Mutations in an antibody Fv designed against an Ssb-like OB fold protein

The target was the single-stranded DNA binding protein Ssb-like OB fold domain-containing protein from the TACK group.

Target sequence: MSDIKEGDNEINIEAEVVEKSYAREVRSKYGRVLMVADATLKDETGKITMTLWNEQVKQVMVGDKVKIENGYAKSFRNILQLSTGKYGKLTVI

Starting Fv, with each chain numbered sequentially: VH: QITLKESGPTLVKPTQTLTLTCTFSGFSLSPPNIRMSWIRQPPGKALEWLASINSNDAKLYNPSLKSRLTVTKDTSKNQVVLTMTNMDPVDTATYYCARLTMGVFDYWGQGTLVTVSS VL: DIQMTQSPSSLSTSVGDRVTITCRASQDILILLAWYQQKPGKAPKLLIYDASKLQSGVASRFSGSGSGTDFTFTISSLQPEDVATYFCQQKNPNSPTFGQGTKLEIK

The two are predicted to dock like this:
Amino acid sequence: MSDIKEGDNEINIEAEVVEKSYAREVRSKYGRVLMVADATLKDETGKITMTLWNEQVKQVMVGDKVKIENGYAKSFRNILQLSTGKYGKLTVI
Amino acid sequence: QITLKESGPTLVKPTQTLTLTCTFSGFSLSPPNIRMSWIRQPPGKALEWLASINSNDAKLYNPSLKSRLTVTKDTSKNQVVLTMTNMDPVDTATYYCARLTMGVFDYWGQGTLVTVSS
Amino acid sequence: DIQMTQSPSSLSTSVGDRVTITCRASQDILILLAWYQQKPGKAPKLLIYDASKLQSGVASRFSGSGSGTDFTFTISSLQPEDVATYFCQQKNPNSPTFGQGTKLEIK
Repeated sequence: MSDIKEGDNEINIEAEVVEKSYAREVRSKYGRVLMVADATLKDETGKITMTLWNEQVKQVMVGDKVKIENGYAKSFRNILQLSTGKYGKLTVI
Repeated sequence: QITLKESGPTLVKPTQTLTLTCTFSGFSLSPPNIRMSWIRQPPGKALEWLASINSNDAKLYNPSLKSRLTVTKDTSKNQVVLTMTNMDPVDTATYYCARLTMGVFDYWGQGTLVTVSS
Repeated sequence: DIQMTQSPSSLSTSVGDRVTITCRASQDILILLAWYQQKPGKAPKLLIYDASKLQSGVASRFSGSGSGTDFTFTISSLQPEDVATYFCQQKNPNSPTFGQGTKLEIK
């Protein structure tokens, strides 16, 4: 995890959820209402913020272990964030 | 058929430790996004969530009670155990075991009334 | 910590009447709200999740609406078997809190 940089893709990690924010609404560019929350993921090398979308917000709780497949990393407001996007997958393991 | 059943003492003295067991059947705690939970309801008052645990031993506690609570599991017996220390008469309540799935409690046990008095 | 306030605390009406119960959250919970029915001496039963979605096996006379902080639970035509306490539960983030309930009786 500590080697993840902005612009990285095909990210595959397993980590523990140590924090999770309140859910909030955002609008997509097409006007769809999306549910979003931020989770802090931790492994033996460090922490990263992950953006949770829609059903992921409801699936994930603090204390869970999660597996990310084909994730990508991008900065939002100077914070590096991991996301599955439309091509990745989040699984509670 | 999914069933949950609480067991343990119905009368406890102040300062004692309460231990309750939930025995469940008809489902597995796998996958880990299914959680077993403890919820209590004092007579005439609102339900209060206490703790949850999943198959990977991830534990979540009500922050206001965290110092008094321990939740554990025994997967081989399909059991989840709640321990609550330093009981007080205000802890008199019906204690429920419930299954937490996607943030809702979809199955509940019948509950057990625990009275705390001298 | 999100507090849930229900109203009314109790309600007495007639069979066939429309029943409306409200729940207000102390802050925005989007649609992350569930409704439960607890009959006397029985465990709670999940009726509605995500504010408006009916749980499988629940009668269609039960419905829910709302988002944000204000939510409504409705029984379109009260039946004798609907005598119970009804309460809401929020799930944002994942530390659930409950309303104190609305006791529903038949005149």

Every structure and binding outcome described here was computed, not measured.

The first mutant, light Leu30Lys, was a poorer predicted binder than the starting design. In CDR-L1, the leucine had rested against target Ala23, Arg24, Glu25 and Met35. The mutant could not be placed reliably, but a positive charge may have been unwelcome beside target Arg24.

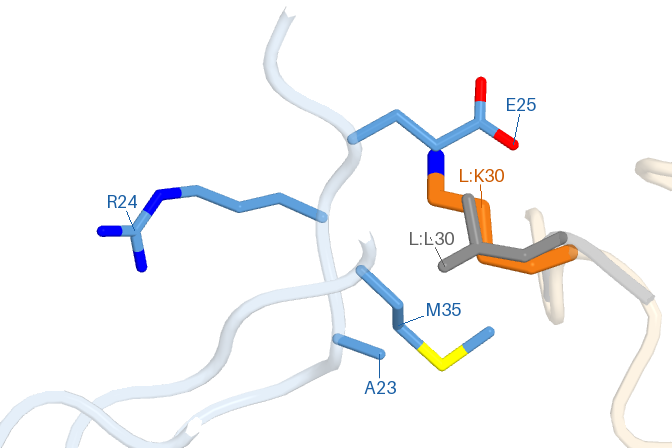
Light Leu30Lys, with the old side chain gray, the new one orange, and target Ala23, Arg24, Glu25 and Met35 blue. Only one of the repeated predictions is pictured each time, with dashes for its possible hydrogen bonds; a bond that most other predictions lack is treated as absent in the text.

Light Asn92Tyr underperformed in silico. This CDR-L3 asparagine had contacted target Tyr22 and Ala23 and hydrogen bonded to the latter's backbone. A bulky ring may not have fitted there, though the mutant's pose was uncertain.

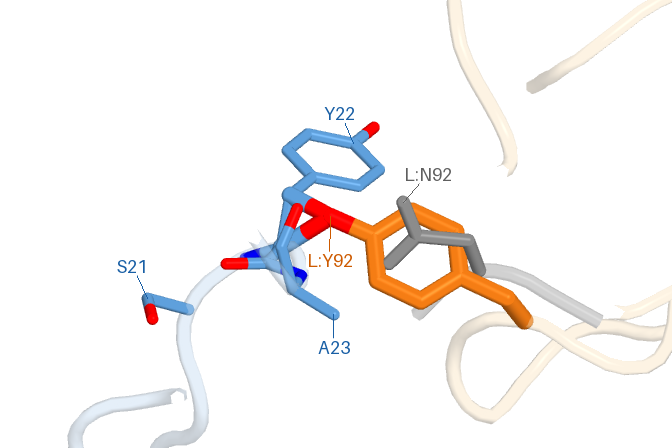
Light Asn92Tyr beside target Ser21, Tyr22 and Ala23.

Light Leu30Glu was predicted to diminish binding sharply. No dependable pose emerged. Since both charges had now fared poorly here, the likely common cost was losing leucine's nonpolar contact around target Ala23 and Met35.

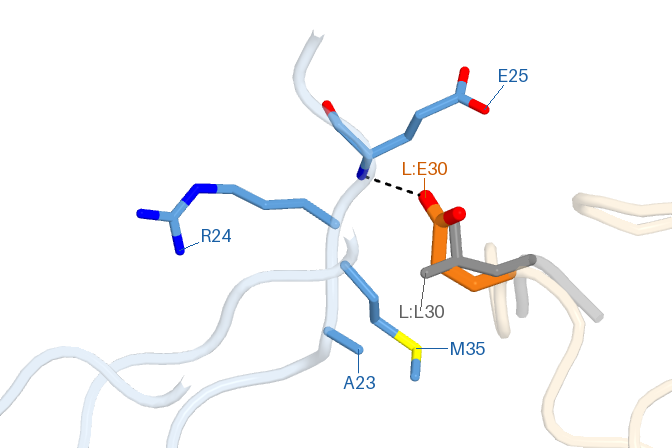
Light Leu30Glu with target Ala23, Arg24, Glu25 and Met35.

Light Asp50Tyr was predicted to be harmful. The CDR-L2 aspartate's salt bridge to target Lys58 gave way to simple packing against that lysine, while light Pro93 gained contact with target Lys20. Either the lost charge or the added bulk could have been responsible.

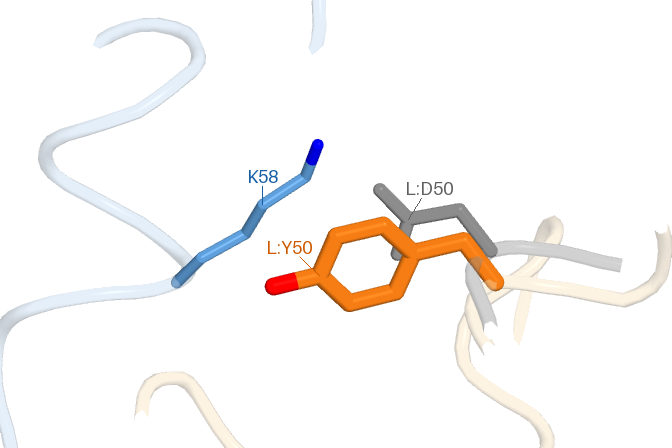
Light Asp50Tyr next to target Lys58.

Light Leu32Asp gave a much poorer predicted binder. This CDR-L1 leucine had leaned on target Met35 and Lys58. An acid might seem a good partner for the lysine, but no convincing complex resulted, perhaps because burying a charge beside methionine is costly.

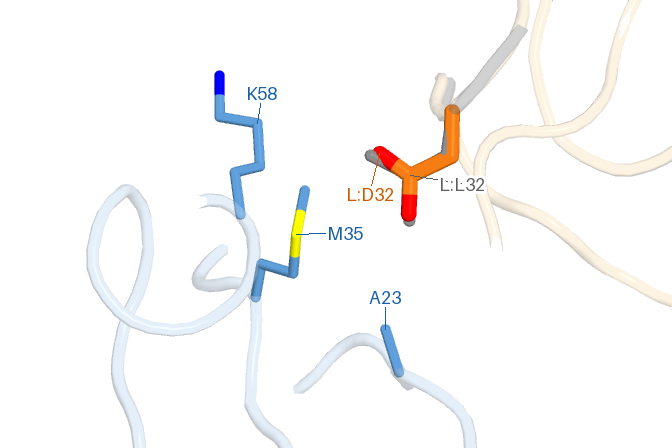
Light Leu32Asp laid onto the earlier design's pose, with target Ala23, Met35 and Lys58.

Light Leu32Asn was predicted to diminish binding. Its pose was also unresolved. The neutral amide cost less than aspartate, which suggested that charge was only part of the problem and that target Met35 favored a hydrophobic neighbor.

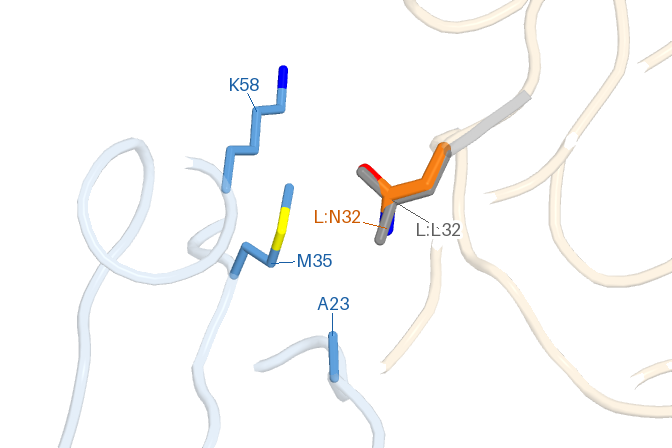
Light Leu32Asn near target Ala23, Met35 and Lys58.

Light Asn92Arg underperformed badly in silico. With no trustworthy pose, the fate of the contacts with target Tyr22 and Ala23 was unknown. A long, charged side chain plausibly fitted poorly where a compact amide had approached the target backbone.

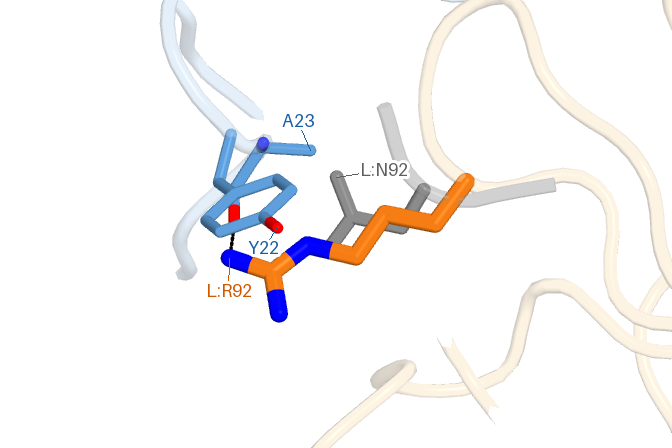
Light Asn92Arg beside target Tyr22 and Ala23.

Light Pro93Ser was predicted to boost binding greatly, and this mutant replaced the starting design as the incumbent. Both residues lay against target Tyr22, so the contacts did not explain the gain. Proline restricts the backbone and lacks an amide hydrogen, and serine may have let CDR-L3 settle into a more suitable shape.

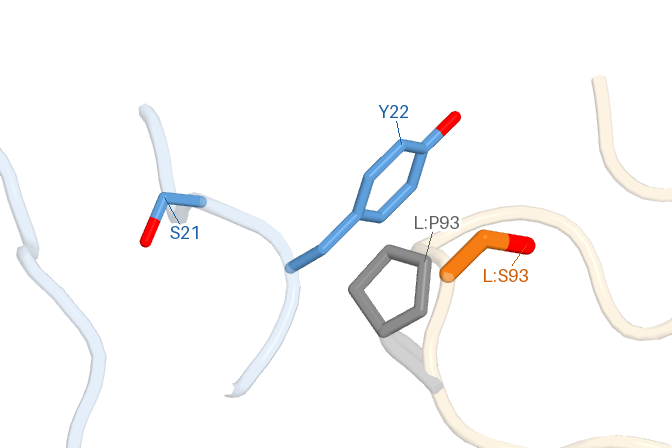
Light Pro93Ser with target Ser21 and Tyr22.

On that new background, heavy Pro32Leu was predicted to be harmless but no improvement, and was not kept. The CDR-H1 proline had touched Val92 and Ile93 at the end of the target chain, whereas leucine made no consistent contact. That packing apparently contributed little.

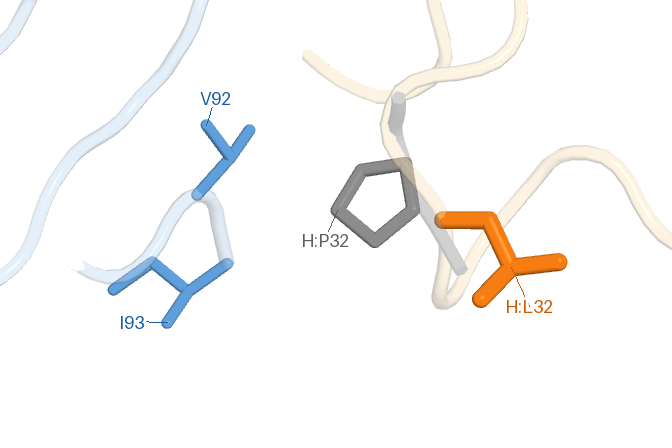
Heavy Pro32Leu near target Val92 and Ile93.

Light Asn92Glu was a poorer predicted binder than the incumbent. Glutamate retained the packing on target Tyr22 and Ala23 and the hydrogen bond to the latter's backbone. Elsewhere, light Asp50 gained packing against target Lys58, and heavy Leu60 lost target Val62. That loss or the partial burial of a charge may have mattered, as the local contacts offered no explanation.

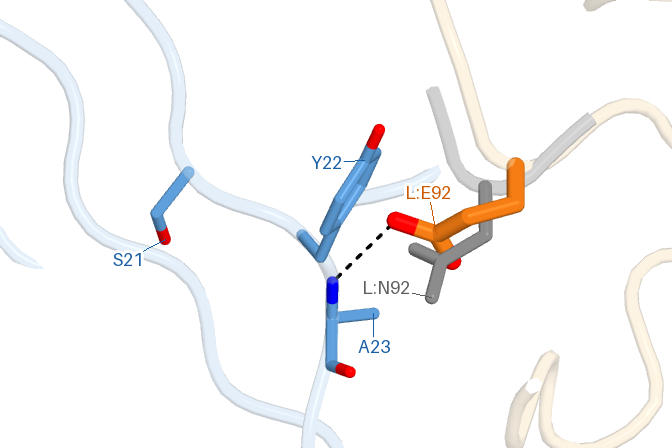
Light Asn92Glu alongside target Ser21, Tyr22 and Ala23.

Heavy Pro32Phe roughly matched the incumbent in silico and was set aside. Proline's contacts with target Val92 and Ile93 disappeared, and the aromatic ring found no lasting partner. As with leucine, a larger hydrophobic side chain bought nothing here.

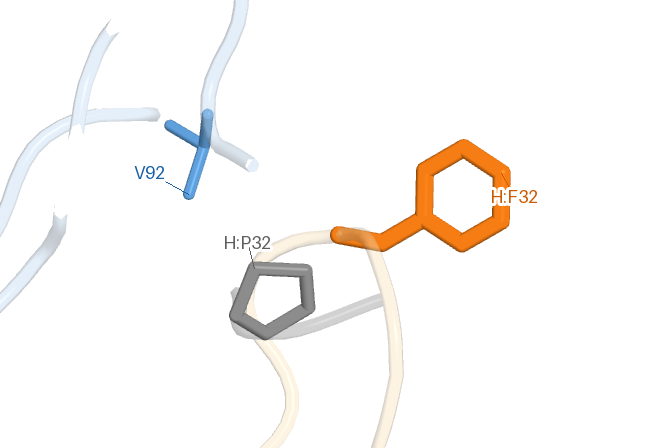
Heavy Pro32Phe near target Val92, with the old binder laid onto the new pose.

Light Leu30Glu, now in the presence of light Ser93, was predicted to be harmful. In the incumbent, leucine covered target Ala23, Arg24 and Met35. Glutamate kept the last two but left the alanine and pressed against target Glu25, bringing like charges together. Repulsion and poorer nonpolar packing probably outweighed a new contact between light Ile31 and target Met35.

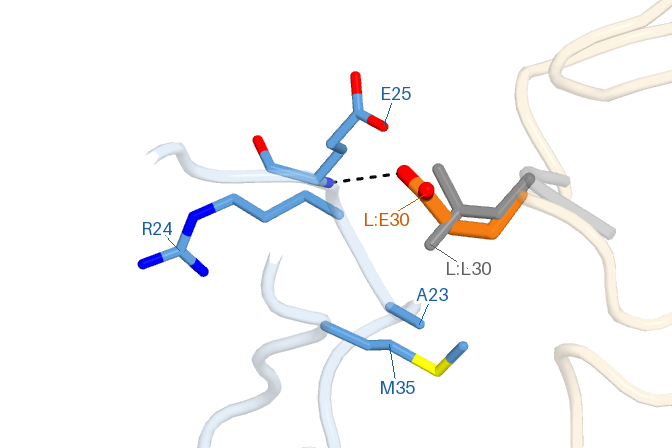
Light Leu30Glu among target Ala23, Arg24, Glu25 and Met35.

Heavy Asn33Gly outperformed the incumbent in silico and was carried forward with light Pro93Ser. The CDR-H1 asparagine had sat against target Val92, which glycine only grazed. No added contact accounted for the gain, but removing the side chain may have eased crowding or allowed a more comfortable turn in the loop.

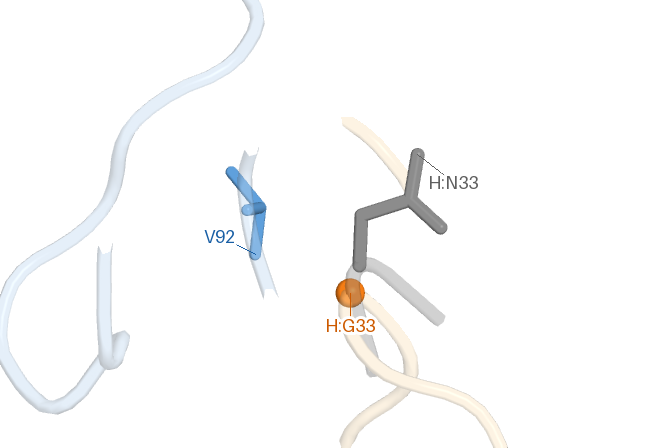
Heavy Asn33Gly next to target Val92.

Light Asn92Val was predicted to diminish binding. Valine still met target Tyr22, but lost both the packing and the backbone hydrogen bond at target Ala23. Light Asn94 also lost its hydrogen bond to the backbone of target Lys20, suggesting that the branched side chain disturbed how CDR-L3 lay along the target.

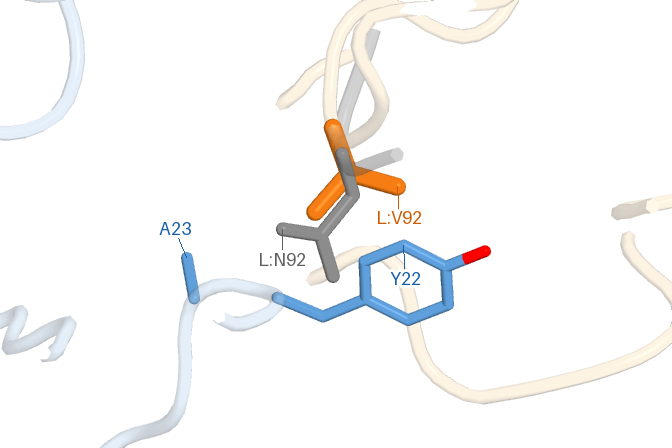
Light Asn92Val with target Tyr22 and Ala23.

Light Ser93Phe made for a poorer predicted binder. Serine's contact with target Tyr22 was replaced by only a glancing touch on target Lys20. The phenyl ring was probably too large for the space beside the tyrosine.

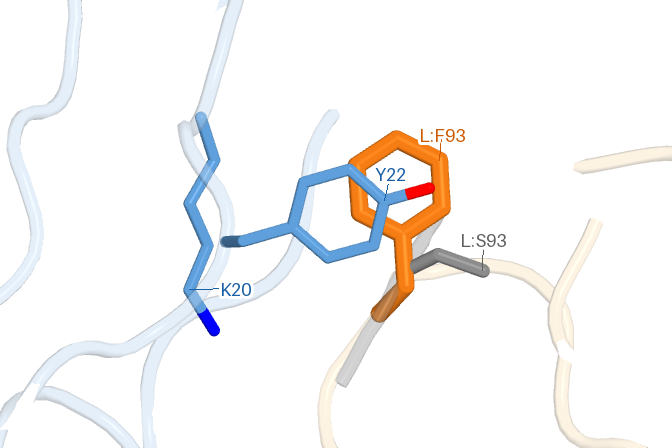
Light Ser93Phe near target Lys20 and Tyr22.

Light Asp50Asn was predicted to be harmless, with no gain, so the incumbent stayed. Asparagine gave up the salt bridge and scarcely reached target Lys58, but the close approach of light Lys53 to that same positive charge also vanished. These effects may have cancelled. The salt bridge thus looked dispensable, making bulk the likelier problem with the earlier tyrosine.

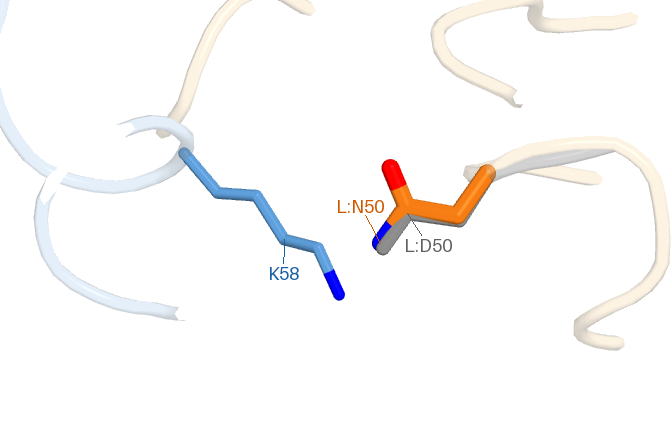
Light Asp50Asn beside target Lys58.

Heavy Met102Glu left predicted binding about the same and was not adopted. The CDR-H3 methionine had lain against Lys58 and Gln59 in a target helix. Glutamate held on to the glutamine only and came near the like charge of target Glu55. The contacts did not reveal why this was tolerated.

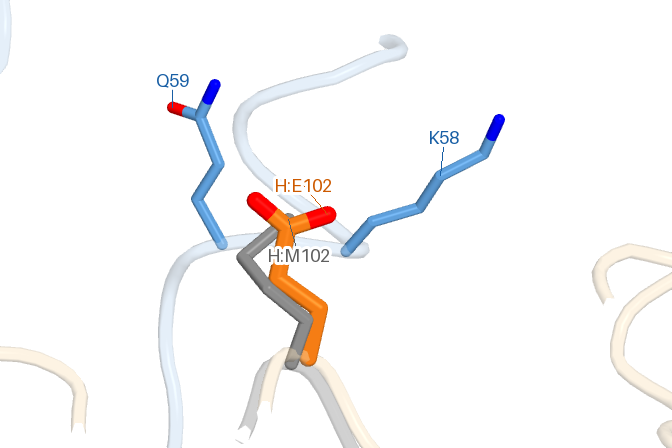
Heavy Met102Glu with target Lys58 and Gln59.

Heavy Arg35His was predicted to be helpful and was kept. The CDR-H1 arginine had contacted target Met61, hydrogen bonded to the backbone of target Val62 and formed a salt bridge with target Asp64. Histidine preserved the methionine contact and hydrogen bonded to the aspartate instead, while heavy Asn56 gained a hydrogen bond to the backbone of target Gly63. The shorter side chain may have let CDR-H2 sit closer to that strand.

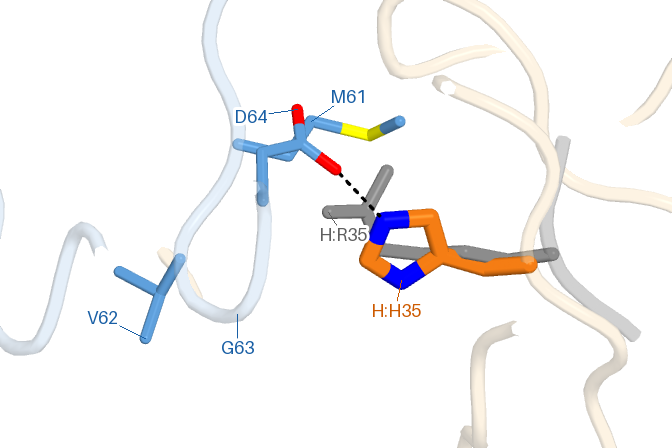
Heavy Arg35His alongside target Met61, Val62, Gly63 and Asp64.

The best design overall combined heavy Asn33Gly/Arg35His with light Pro93Ser. It was a far better predicted binder than the start, and its interface was modelled with confidence.

Final sequence: VH: QITLKESGPTLVKPTQTLTLTCTFSGFSLSPPGIHMSWIRQPPGKALEWLASINSNDAKLYNPSLKSRLTVTKDTSKNQVVLTMTNMDPVDTATYYCARLTMGVFDYWGQGTLVTVSS VL: DIQMTQSPSSLSTSVGDRVTITCRASQDILILLAWYQQKPGKAPKLLIYDASKLQSGVASRFSGSGSGTDFTFTISSLQPEDVATYFCQQKNSNSPTFGQGTKLEIK

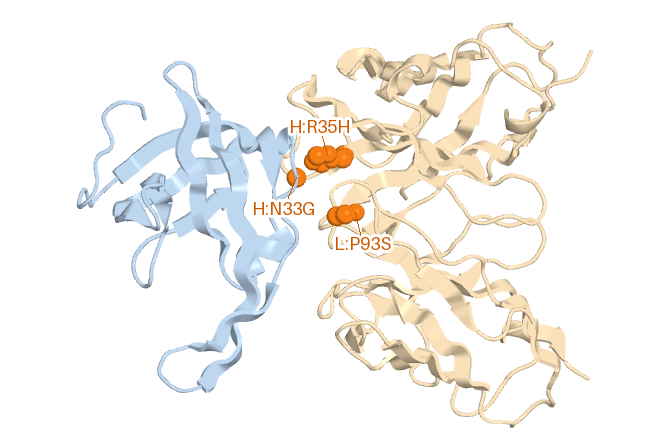
The whole final complex, with the target pale blue, the binder pale orange and the side chains that differ from the start as orange spheres.

Against this target, the predictions favored hydrophobic side chains at light 30 and 32, where leucines covered target Met35 and every charged or polar replacement underperformed. Along target Lys20 to Ala23, they favored compact polar residues in CDR-L3. Light Asn92 was preferred to tyrosine, arginine, glutamate and valine, and light Ser93 to proline and phenylalanine. In the heavy chain, they favored glycine at 33 and histidine at 35, the latter facing target Met61 and Asp64. Heavy Asn54, Asn56, Ala58, Leu60 and Leu100 also contacted that stretch of the target in the final model, although none was varied.

Heavy 32 and 102 tolerated the mutations tried, and light 50 accepted asparagine but not tyrosine. Neither the salt bridge to target Lys58 nor the one to target Asp64 appeared essential. Overall, the predictions favored preserving nonpolar packing and hydrogen bonds to the target backbone, while avoiding charge at light 30 and 32 and bulky side chains at light 50, 92 and 93.